# Fitting a minibinder to the putative HNH nuclease YajD

The target is YajD, a putative HNH nuclease from Clostridia. The site of interest consists mostly of loops beside a helix, offering a binder both side chains to pack against and exposed backbone to pair with.

Target sequence: MSKKICLGKGCNNLVDRTEKYCLTCSKKRVIEKRENNRKYDHHNRDKKIKNFYHSKAWKKFREGILIRDNYLCQECLKENIITNAEIVHHIVEVREDFEKRFVYDNCFSVCKACHNRIHNKI

Starting minibinder, 84 residues: QYRLNIKPPPLEGGESEIGRELNRILRDLKRAVENKDYDAIRELVSRLYKVMEKAEKTFSSKAFKIRLRMLRAVAQIAEEMANQ

The predicted pose of the binder on its target:
């Protein structure tokens, strides 16, 4: 029954000759792989969201929300202020739930000032 | 208590006499609402409806006609305020 040194970078732990990595290095490799997968998935999601906002389907849907809201800022209306809408806002952001991007009840029209306020303008 | 921060919708071909007239009416309506000048509000709403009718006869785009929905909503709100 012979042992060998773990193949982990700078590791001196002994493992069975049928193993490549000790328990510690095996856990590190799993963690690193998960982190790399998260970075890759994040990049692809950013690209998908960017493509959505440039799409013809979005532009048509956005106009439908504006028409529904009579081109008026819905936040200003709550305060009895009548203001032109310029932006269609997603209550659940497209990044958070892509499948709600075309849901009418997930969107409303706002002016630039109210949109900045919703996003905690400084 | 209402306040107006409204600009006229974009018109076909940019600036026009109808667009300038809309801008004047909305500016004056904002002041009349702030001052609770209900006689002025009623007169300005009447003028706004007339200018909107002229705009509908002058411009043919469906997109433009849909954007007049905003002005109709403004006129209705102001009229209700003056007649309450």
């Amino acid at each position: 029954m012979s042992k060998k040194i773990c193949l982990g970078k700078g590791c001196n732990n002994l493992v069975d000759r049928t193993e490549k990595y000790c328990l510690t290095c095996s856990k590190k490799r799993v963690i690193e792989k998960r982190e790399n997968n998260r970075k890759y998935d994040h990049h692809n999601r950013d690209k998908k969201i960017k493509n959505f906002y440039h799409s013809k389907a979005w532009k048509k849907f956005r106009e439908g929300i504006l028409i529904r809201d009579n081109y008026l800022c819905q936040e200003c209306l709550k305060e009895n202020i009548i203001t032109n809408a310029e932006i269609v806002h997603h209550i659940v952001e497209v990044r958070e739930d892509f499948e709600k991007r075309f849901v009418y009840d997930n969107c409303f029209s706002v002016c630039k000032a109210c949109h900045n306020r919703i996003h905690n303008k400084i | 208590q209402y306040r107006l921060n409204i600009k006229p919708p974009p018109l076909e071909g940019g600036e026009s006499e109808i667009g300038r007239e809309l801008n004047r009416i909305l500016r004056d309506l904002k002041r009349a609402v702030e001052n609770k000048d209900y006689d002025a509000i009623r007169e300005l709403v009447s003028r706004l409806y007339k200018v909107m009718e002229k705009a509908e006869k002058t411009f043919s785009s469906k997109a433009f006609k849909i954007r007049l929905r905003m002005l109709r909503a403004v006129a209705q709100i102001a009229e209700e305020m003056a007649n309450q």

The binder's N-terminal loop, residues 2 to 7, runs along target Asn80 to Asn84 and forms backbone hydrogen bonds there. Its fourth helix, which carries residues 66 to 77, lies across target Ile67, Asn70, Tyr71, Leu72 and Ile82.

All structures and outcomes here are computed, not measured in an experiment. Each step mutates the best binder so far, called the incumbent, and is judged against it.

## Step 1: p.Asn5Ile + p.Ile6Thr + p.Arg69Met

In the binder's loop, Asn5 pairs with the backbone of target Ile82, and Ile6 rests on target Ile82, Thr83 and Asn84. On the helix, Arg69 touches target Ile67 and hydrogen-bonds to Asn70. Replacing all three is predicted to be strongly deleterious. The binder can no longer be placed reliably on the target, and no single mutation can be assigned the blame.

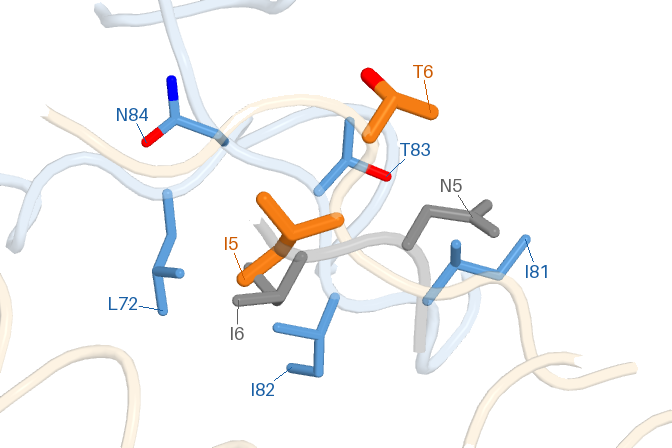
Binder mutations p.Asn5Ile + p.Ile6Thr, with old side chains in gray, new ones in orange, and target Leu72 and Ile81 to Asn84 in blue. In every panel, a dashed line is a polar contact in that particular model; the text follows the consensus of the predictions, so the two can differ.

## Step 2: p.Arg69Glu

This mutation reverses the charge of binder Arg69, which lies against target Ile67 and bonds to Asn70. The predicted effect is strongly deleterious, and the binding arrangement becomes uncertain. Glutamate is shorter than arginine and its charged side chain cannot donate hydrogen bonds, so reach, donor ability or charge could each matter.

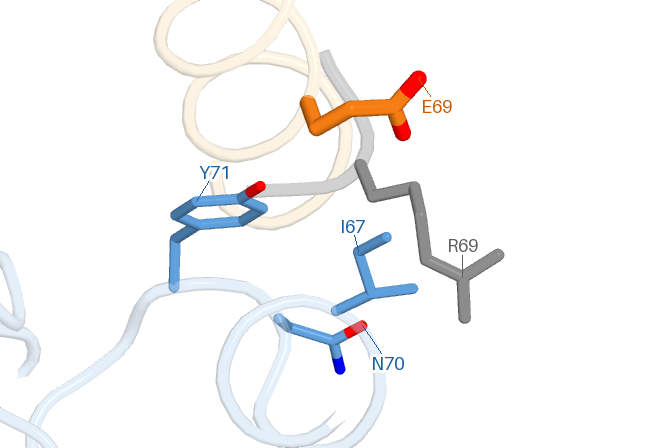
Binder mutation p.Arg69Glu beside target Ile67, Asn70 and Tyr71.

## Step 3: p.Arg69Lys

Binder Arg69, with the same contacts to target Ile67 and Asn70, now becomes lysine. The swap is predicted to be neutral, so arginine stays. Lysine reproduces both the packing and the hydrogen bond, suggesting that a long, positively charged donor serves here even without arginine's guanidinium group.

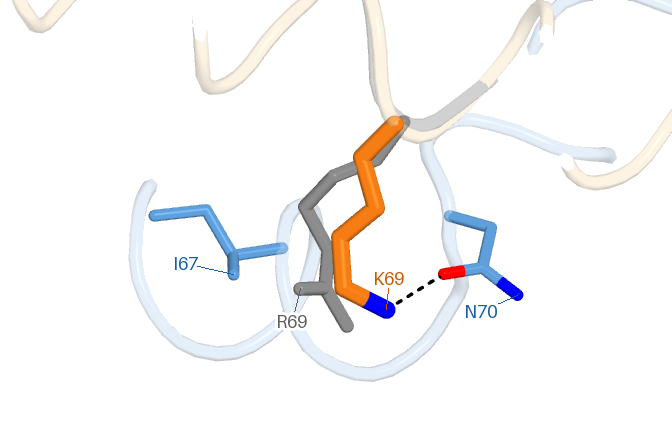
Binder mutation p.Arg69Lys with target Ile67 and Asn70.

## Step 4: p.Ile6Gln

Glutamine replaces binder Ile6, the loop residue spanning target Ile82, Thr83 and Asn84. This is predicted to be strongly deleterious. No dependable bound structure emerges, but a polar amide is plausibly a poor substitute for hydrocarbon packed against the target's loop, since it pays a price for leaving water.

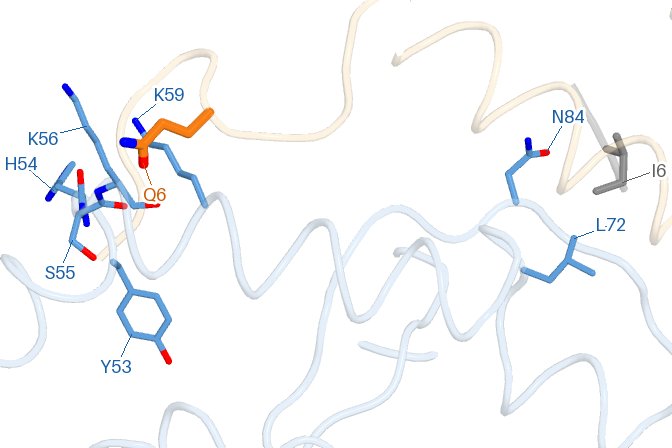
Binder mutation p.Ile6Gln overlaid on the earlier design's pose, with target residues including Leu72 and Asn84.

## Step 5: p.Ile77Tyr

Binder Ile77 reaches from the helix to target Ile82. Tyrosine in its place is predicted to be neutral and is not kept. The larger ring still meets Ile82 and also touches target Leu77. There seems to be spare room here, though filling it brings no evident gain.

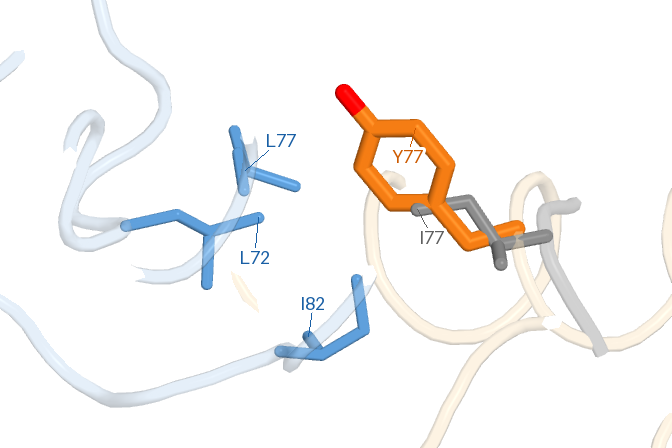
Binder mutation p.Ile77Tyr among target Leu72, Leu77 and Ile82.

## Step 6: p.Asn5Gln + p.Met70Arg + p.Ala73Gly

Binder Asn5 pairs with the backbone of target Ile82, binder Met70 covers target Tyr71 and Leu72, and binder Ala73 sits against target Asn70. Together the mutations are predicted to be strongly deleterious, leaving the binder's position unresolved. Arginine brings charge to a largely nonpolar patch and glycine tends to loosen helices, but this step cannot separate the causes.

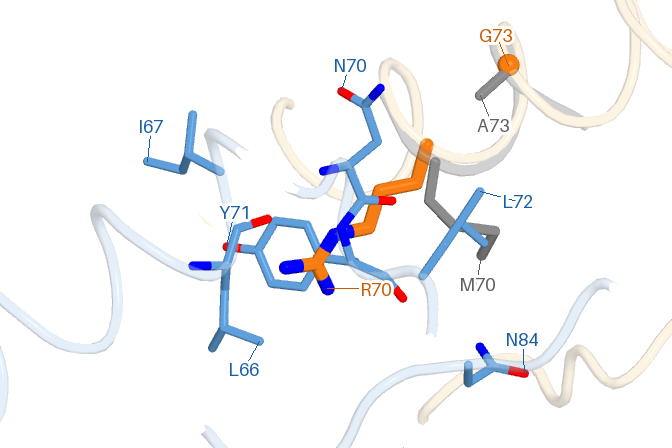
Binder mutations p.Met70Arg + p.Ala73Gly overlaid on the earlier design's pose, near target Ile67, Asn70, Tyr71 and Leu72.

## Step 7: p.Tyr2Thr

Near the binder's N terminus, Tyr2 leans on target Asn80 and Ile82. Changing it to threonine is predicted to be deleterious. The modelled complex is too uncertain to read contacts from, though a short polar side chain probably covers less of Ile82. The starting design remains the incumbent.

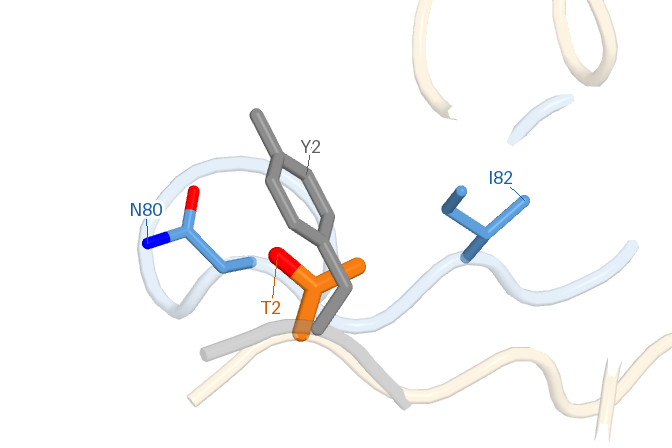
Binder mutation p.Tyr2Thr next to target Asn80 and Ile82.

## Step 8: p.Leu4Ile

Binder Leu4, a loop residue packed against target Ile82, becomes its isomer isoleucine. The mutation is predicted to be beneficial and enters the incumbent.

Ile4 itself only grazes Ile82. The gains appear on the helix, where binder Arg69 now packs against target Asn70 and Tyr71, and binder Met70 reaches target Asn84. Isoleucine branches close to the backbone and favors extended conformations, so it may shape the loop in a way that seats the whole binder better.

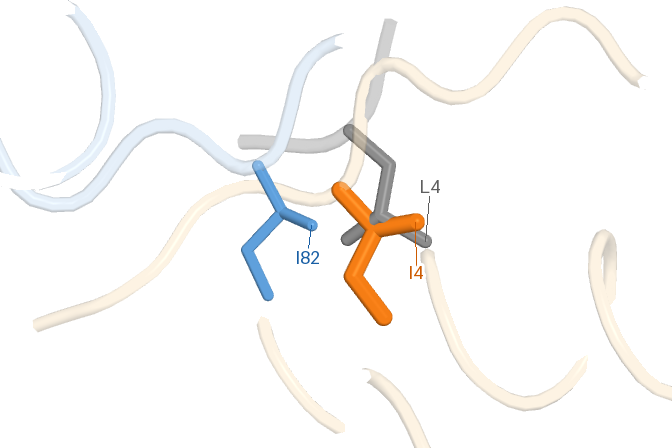
Binder mutation p.Leu4Ile beside target Ile82.

## Step 9: p.Lys7Glu

Binder Lys7 hydrogen-bonds through its backbone to target Asn84. Reversing its charge is predicted to be neutral, and lysine is retained. Glutamate makes the same bond, although binder Met70 loses touch with Asn84. An interaction made by the main chain probably explains the tolerance.

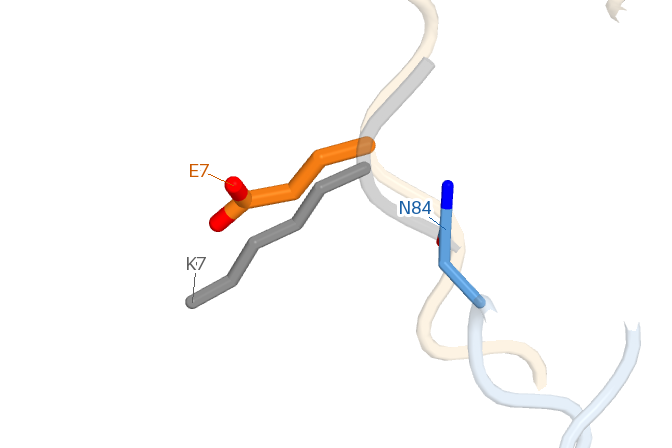
Binder mutation p.Lys7Glu with target Asn84.

## Step 10: p.Ile6Leu

In the incumbent, binder Ile6 contacts target Ile82 and Thr83. The prediction for leucine here is neutral, leaving the incumbent unchanged. Leu6 shifts to target Thr83 and Asn84, binder Val74 picks up Ile82, and binder Met70 leaves Asn84. A hydrophobic residue of equal size appears simply to redistribute the packing.

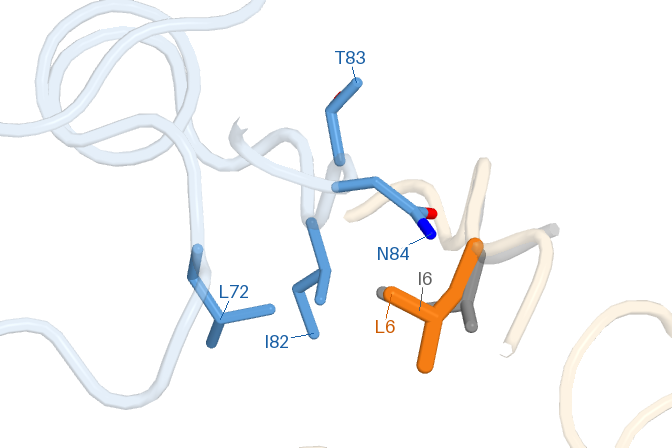
Binder mutation p.Ile6Leu among target Leu72, Ile82, Thr83 and Asn84.

## Step 11: p.Tyr2Leu

Leucine replaces binder Tyr2, which at this point touches only target Asn80. This is predicted to be beneficial, and it joins p.Leu4Ile in the incumbent. Leu2 settles on target Ile82 instead, while binder Met70 gives up its contact with target Asn84. Leucine likely suits the nonpolar Ile82 better than either a bulky phenol ring or the small, polar threonine.

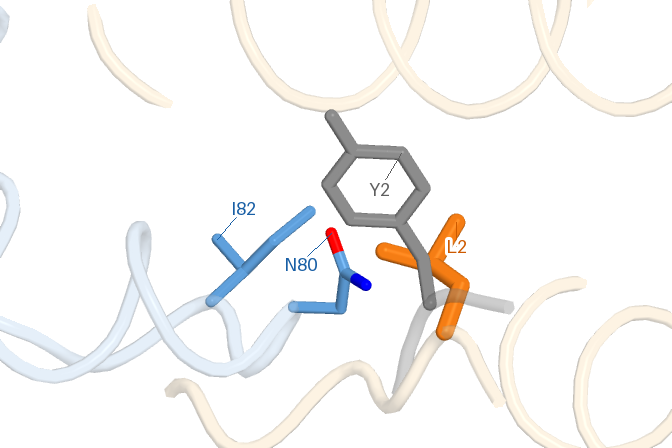
Binder mutation p.Tyr2Leu next to target Asn80 and Ile82.

## Step 12: p.Asn5His + p.Arg69Leu + p.Ile77Trp

Binder Asn5 and Ile77 meet target Ile82, through backbone pairing and packing respectively. Binder Arg69 now lies across target Ile67, Asn70 and Tyr71, hydrogen-bonding to Asn70 and the Ile67 backbone. The combination is predicted to be strongly deleterious, with no trustworthy placement of the binder. Losing the donor at position 69 is a reasonable suspect, but histidine or the bulky tryptophan may contribute.

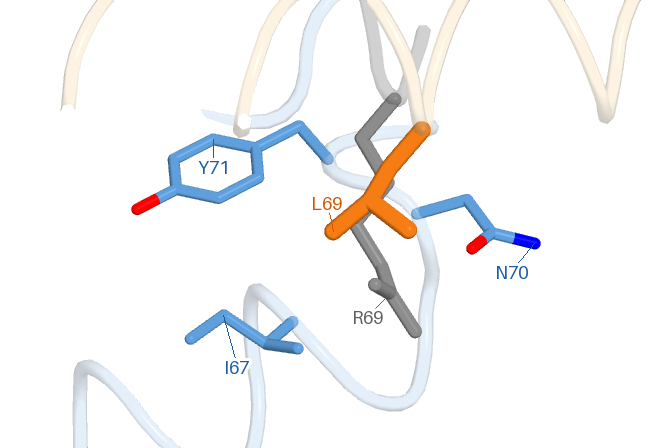
Binder mutation p.Arg69Leu facing target Ile67, Asn70 and Tyr71.

## Step 13: p.Lys7Glu + p.Met70Gln + p.Glu80Lys

The backbone of binder Lys7 bonds to target Asn84, binder Met70 rests on target Tyr71 and Leu72, and binder Glu80, farther along the helix, has no lasting target contact. This set is predicted to be neutral and is not carried forward.

Gln70 preserves the packing and adds hydrogen bonds to the Tyr71 backbone and Asn84. However, neither Glu7 nor Lys80 holds a steady contact, and binder Arg69 stops packing against target Ile67. Gains and losses may cancel.

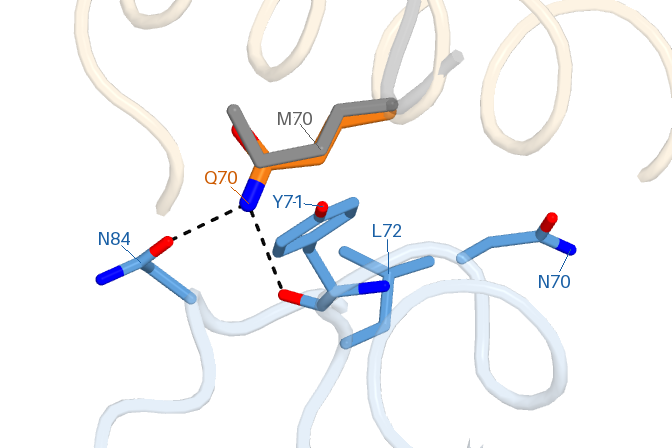
Binder mutation p.Met70Gln with target Asn70, Tyr71, Leu72 and Asn84.

## Step 14: p.Arg69Glu

Glutamate again replaces binder Arg69, now in an incumbent where the arginine engages target Ile67, Asn70 and Tyr71. It is predicted to be strongly deleterious here too. Glu69 only packs against Tyr71, and the hydrogen bonds to Asn70 and the Ile67 backbone are gone. That supports the need for a long donor, since a carboxylate has no hydrogen to offer a backbone carbonyl.

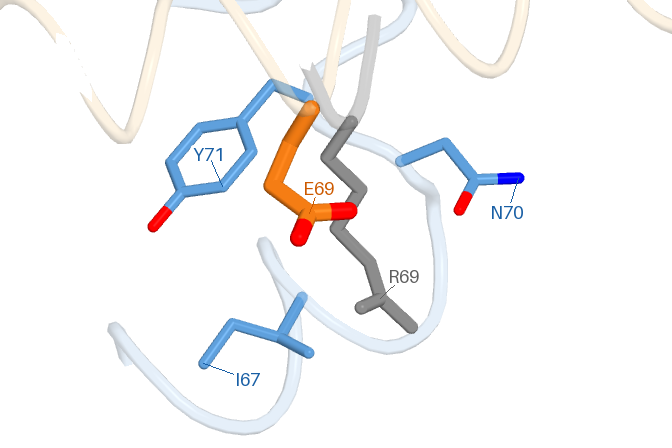
Binder mutation p.Arg69Glu facing target Ile67, Asn70 and Tyr71.

## Step 15: p.Ile4Tyr

Binder Ile4, in glancing contact with target Ile82, becomes tyrosine. The predicted outcome is strongly deleterious, and the complex loses its defined arrangement. So light a contact does not explain so large an effect. Perhaps the ring disturbs a loop conformation that leucine permits and isoleucine favors.

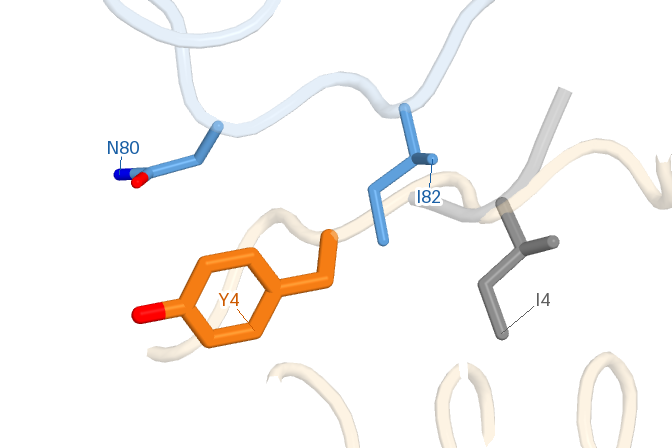
Binder mutation p.Ile4Tyr overlaid on the earlier design's pose, with target Asn80 and Ile82.

## Step 16: p.Asn5His + p.Ile6Val + p.Ala73Tyr

Binder Asn5 pairs with target Ile82, binder Ile6 spans target Ile82 to Asn84, and binder Ala73 abuts target Asn70. Changing them together is predicted to be strongly deleterious.

His5 keeps the backbone pairing and adds contact with target Ile81, Val6 touches only Ile82, and Tyr73 spreads over target Asn70, Leu72 and Leu77. Reduced coverage at position 6 or crowding at position 73 could outweigh the added contacts, though neither is isolated here.

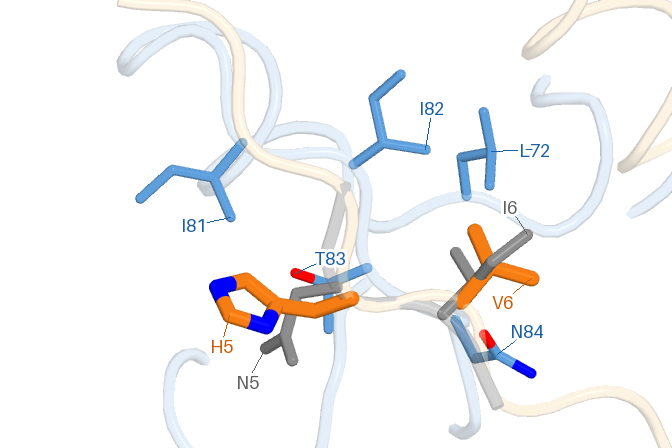
Binder mutations p.Asn5His + p.Ile6Val alongside target Leu72 and Ile81 to Asn84.

## Step 17: p.Met70Lys

Lysine takes the place of binder Met70 over target Tyr71 and Leu72. The mutation is predicted to be deleterious. Lys70 maintains that packing and hydrogen-bonds to target Asn84, but binder Lys7 loses its own backbone bond to Asn84. The new bond may come at the expense of the old one, and a charge may sit poorly beside these nonpolar side chains.

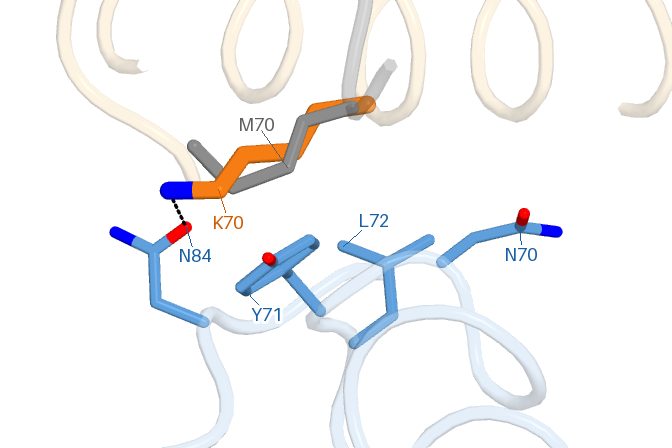
Binder mutation p.Met70Lys with target Asn70, Tyr71, Leu72 and Asn84.

## Step 18: p.Ala73Leu

Binder Ala73, on the helix face that meets target Asn70, grows into leucine. This is predicted to be strongly deleterious. Leu73 touches both Asn70 and target Leu72, yet binder Arg69, a turn away, loses its packing against target Tyr71. The extra bulk probably keeps the helix from seating closely, which would also fit the tyrosine variant in step 16.

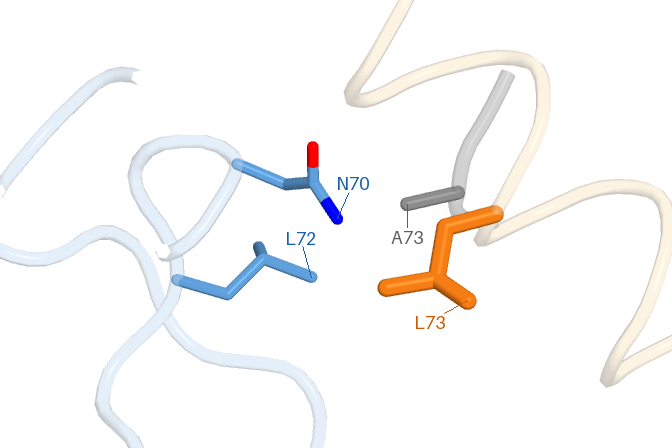
Binder mutation p.Ala73Leu against target Asn70 and Leu72.

## Step 19: p.Asn5Glu + p.Ile6Leu + p.Met70Gln

Binder Asn5 pairs with the backbone of target Ile82, binder Ile6 covers target Ile82 to Asn84, and binder Met70 lies on target Tyr71 and Leu72. The combination is predicted to be beneficial, and all three mutations are kept.

Those contacts survive, while Glu5 adds packing against target Ile81 and Gln70 hydrogen-bonds to the Tyr71 backbone. Glutamine may suit this spot because it is uncharged and about as long as methionine, with a polar tip. Still, no mutation can take sole credit: p.Ile6Leu is neutral alone in step 10, p.Met70Gln belongs to a neutral set in step 13, and p.Asn5Glu is never tested separately.

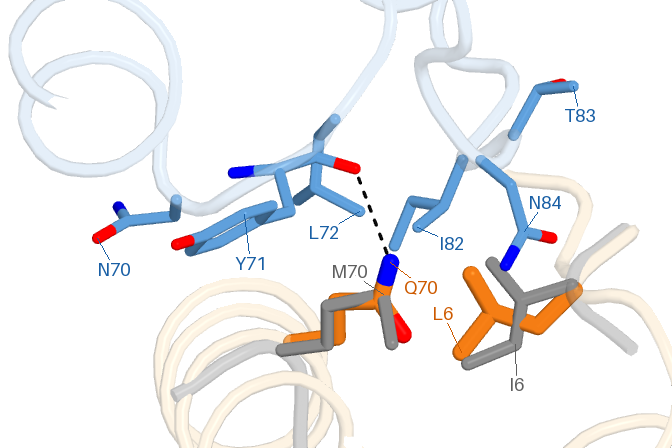
Binder mutations p.Ile6Leu + p.Met70Gln with target Asn70 to Leu72 and Ile82 to Asn84.

## The resulting design

The best design comes from step 19 and carries p.Tyr2Leu + p.Leu4Ile + p.Asn5Glu + p.Ile6Leu + p.Met70Gln. It is predicted to be far better than the start, with a confidently modelled interface. That model also shows salt bridges from binder Lys7 to target Glu86 and from binder Lys62 to target Glu63.

Final sequence: QLRIELKPPPLEGGESEIGRELNRILRDLKRAVENKDYDAIRELVSRLYKVMEKAEKTFSSKAFKIRLRQLRAVAQIAEEMANQ

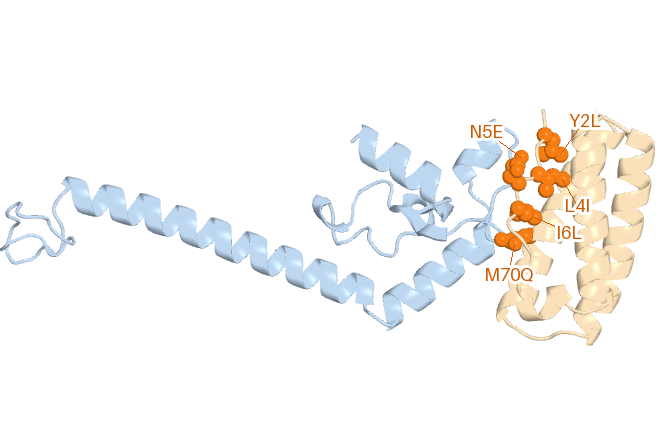
The whole final complex, with the target in pale blue, the binder in pale orange and the side chains that differ from the start as orange spheres.

## What YajD wants from a binder

The predictions favor a loop whose backbone, at binder positions 3, 5 and 7, hydrogen-bonds along target Asn80, Ile82 and Asn84. Hydrophobic side chains at binder positions 2, 6, 74 and 77 then surround Ile82. Leucine is the best residue tried at position 2, and isoleucine the best at position 4 despite making little contact. Position 6 accepts either of them, and position 77 has room for tyrosine.

On the binder's helix, they favor a long, positive donor at position 69, arginine or lysine, to engage target Ile67 and Asn70. Position 70 does best with uncharged methionine or glutamine over target Tyr71 and Leu72, and position 73 with a small alanine.

The predictions argue against threonine at binder position 2, tyrosine at 4, glutamine at 6, an acid at 69, a positive charge at 70 and bulk at 73. Added contacts alone are a poor guide: the favored designs preserve the loop's backbone pairing and the helix's hydrogen bond to target Asn70.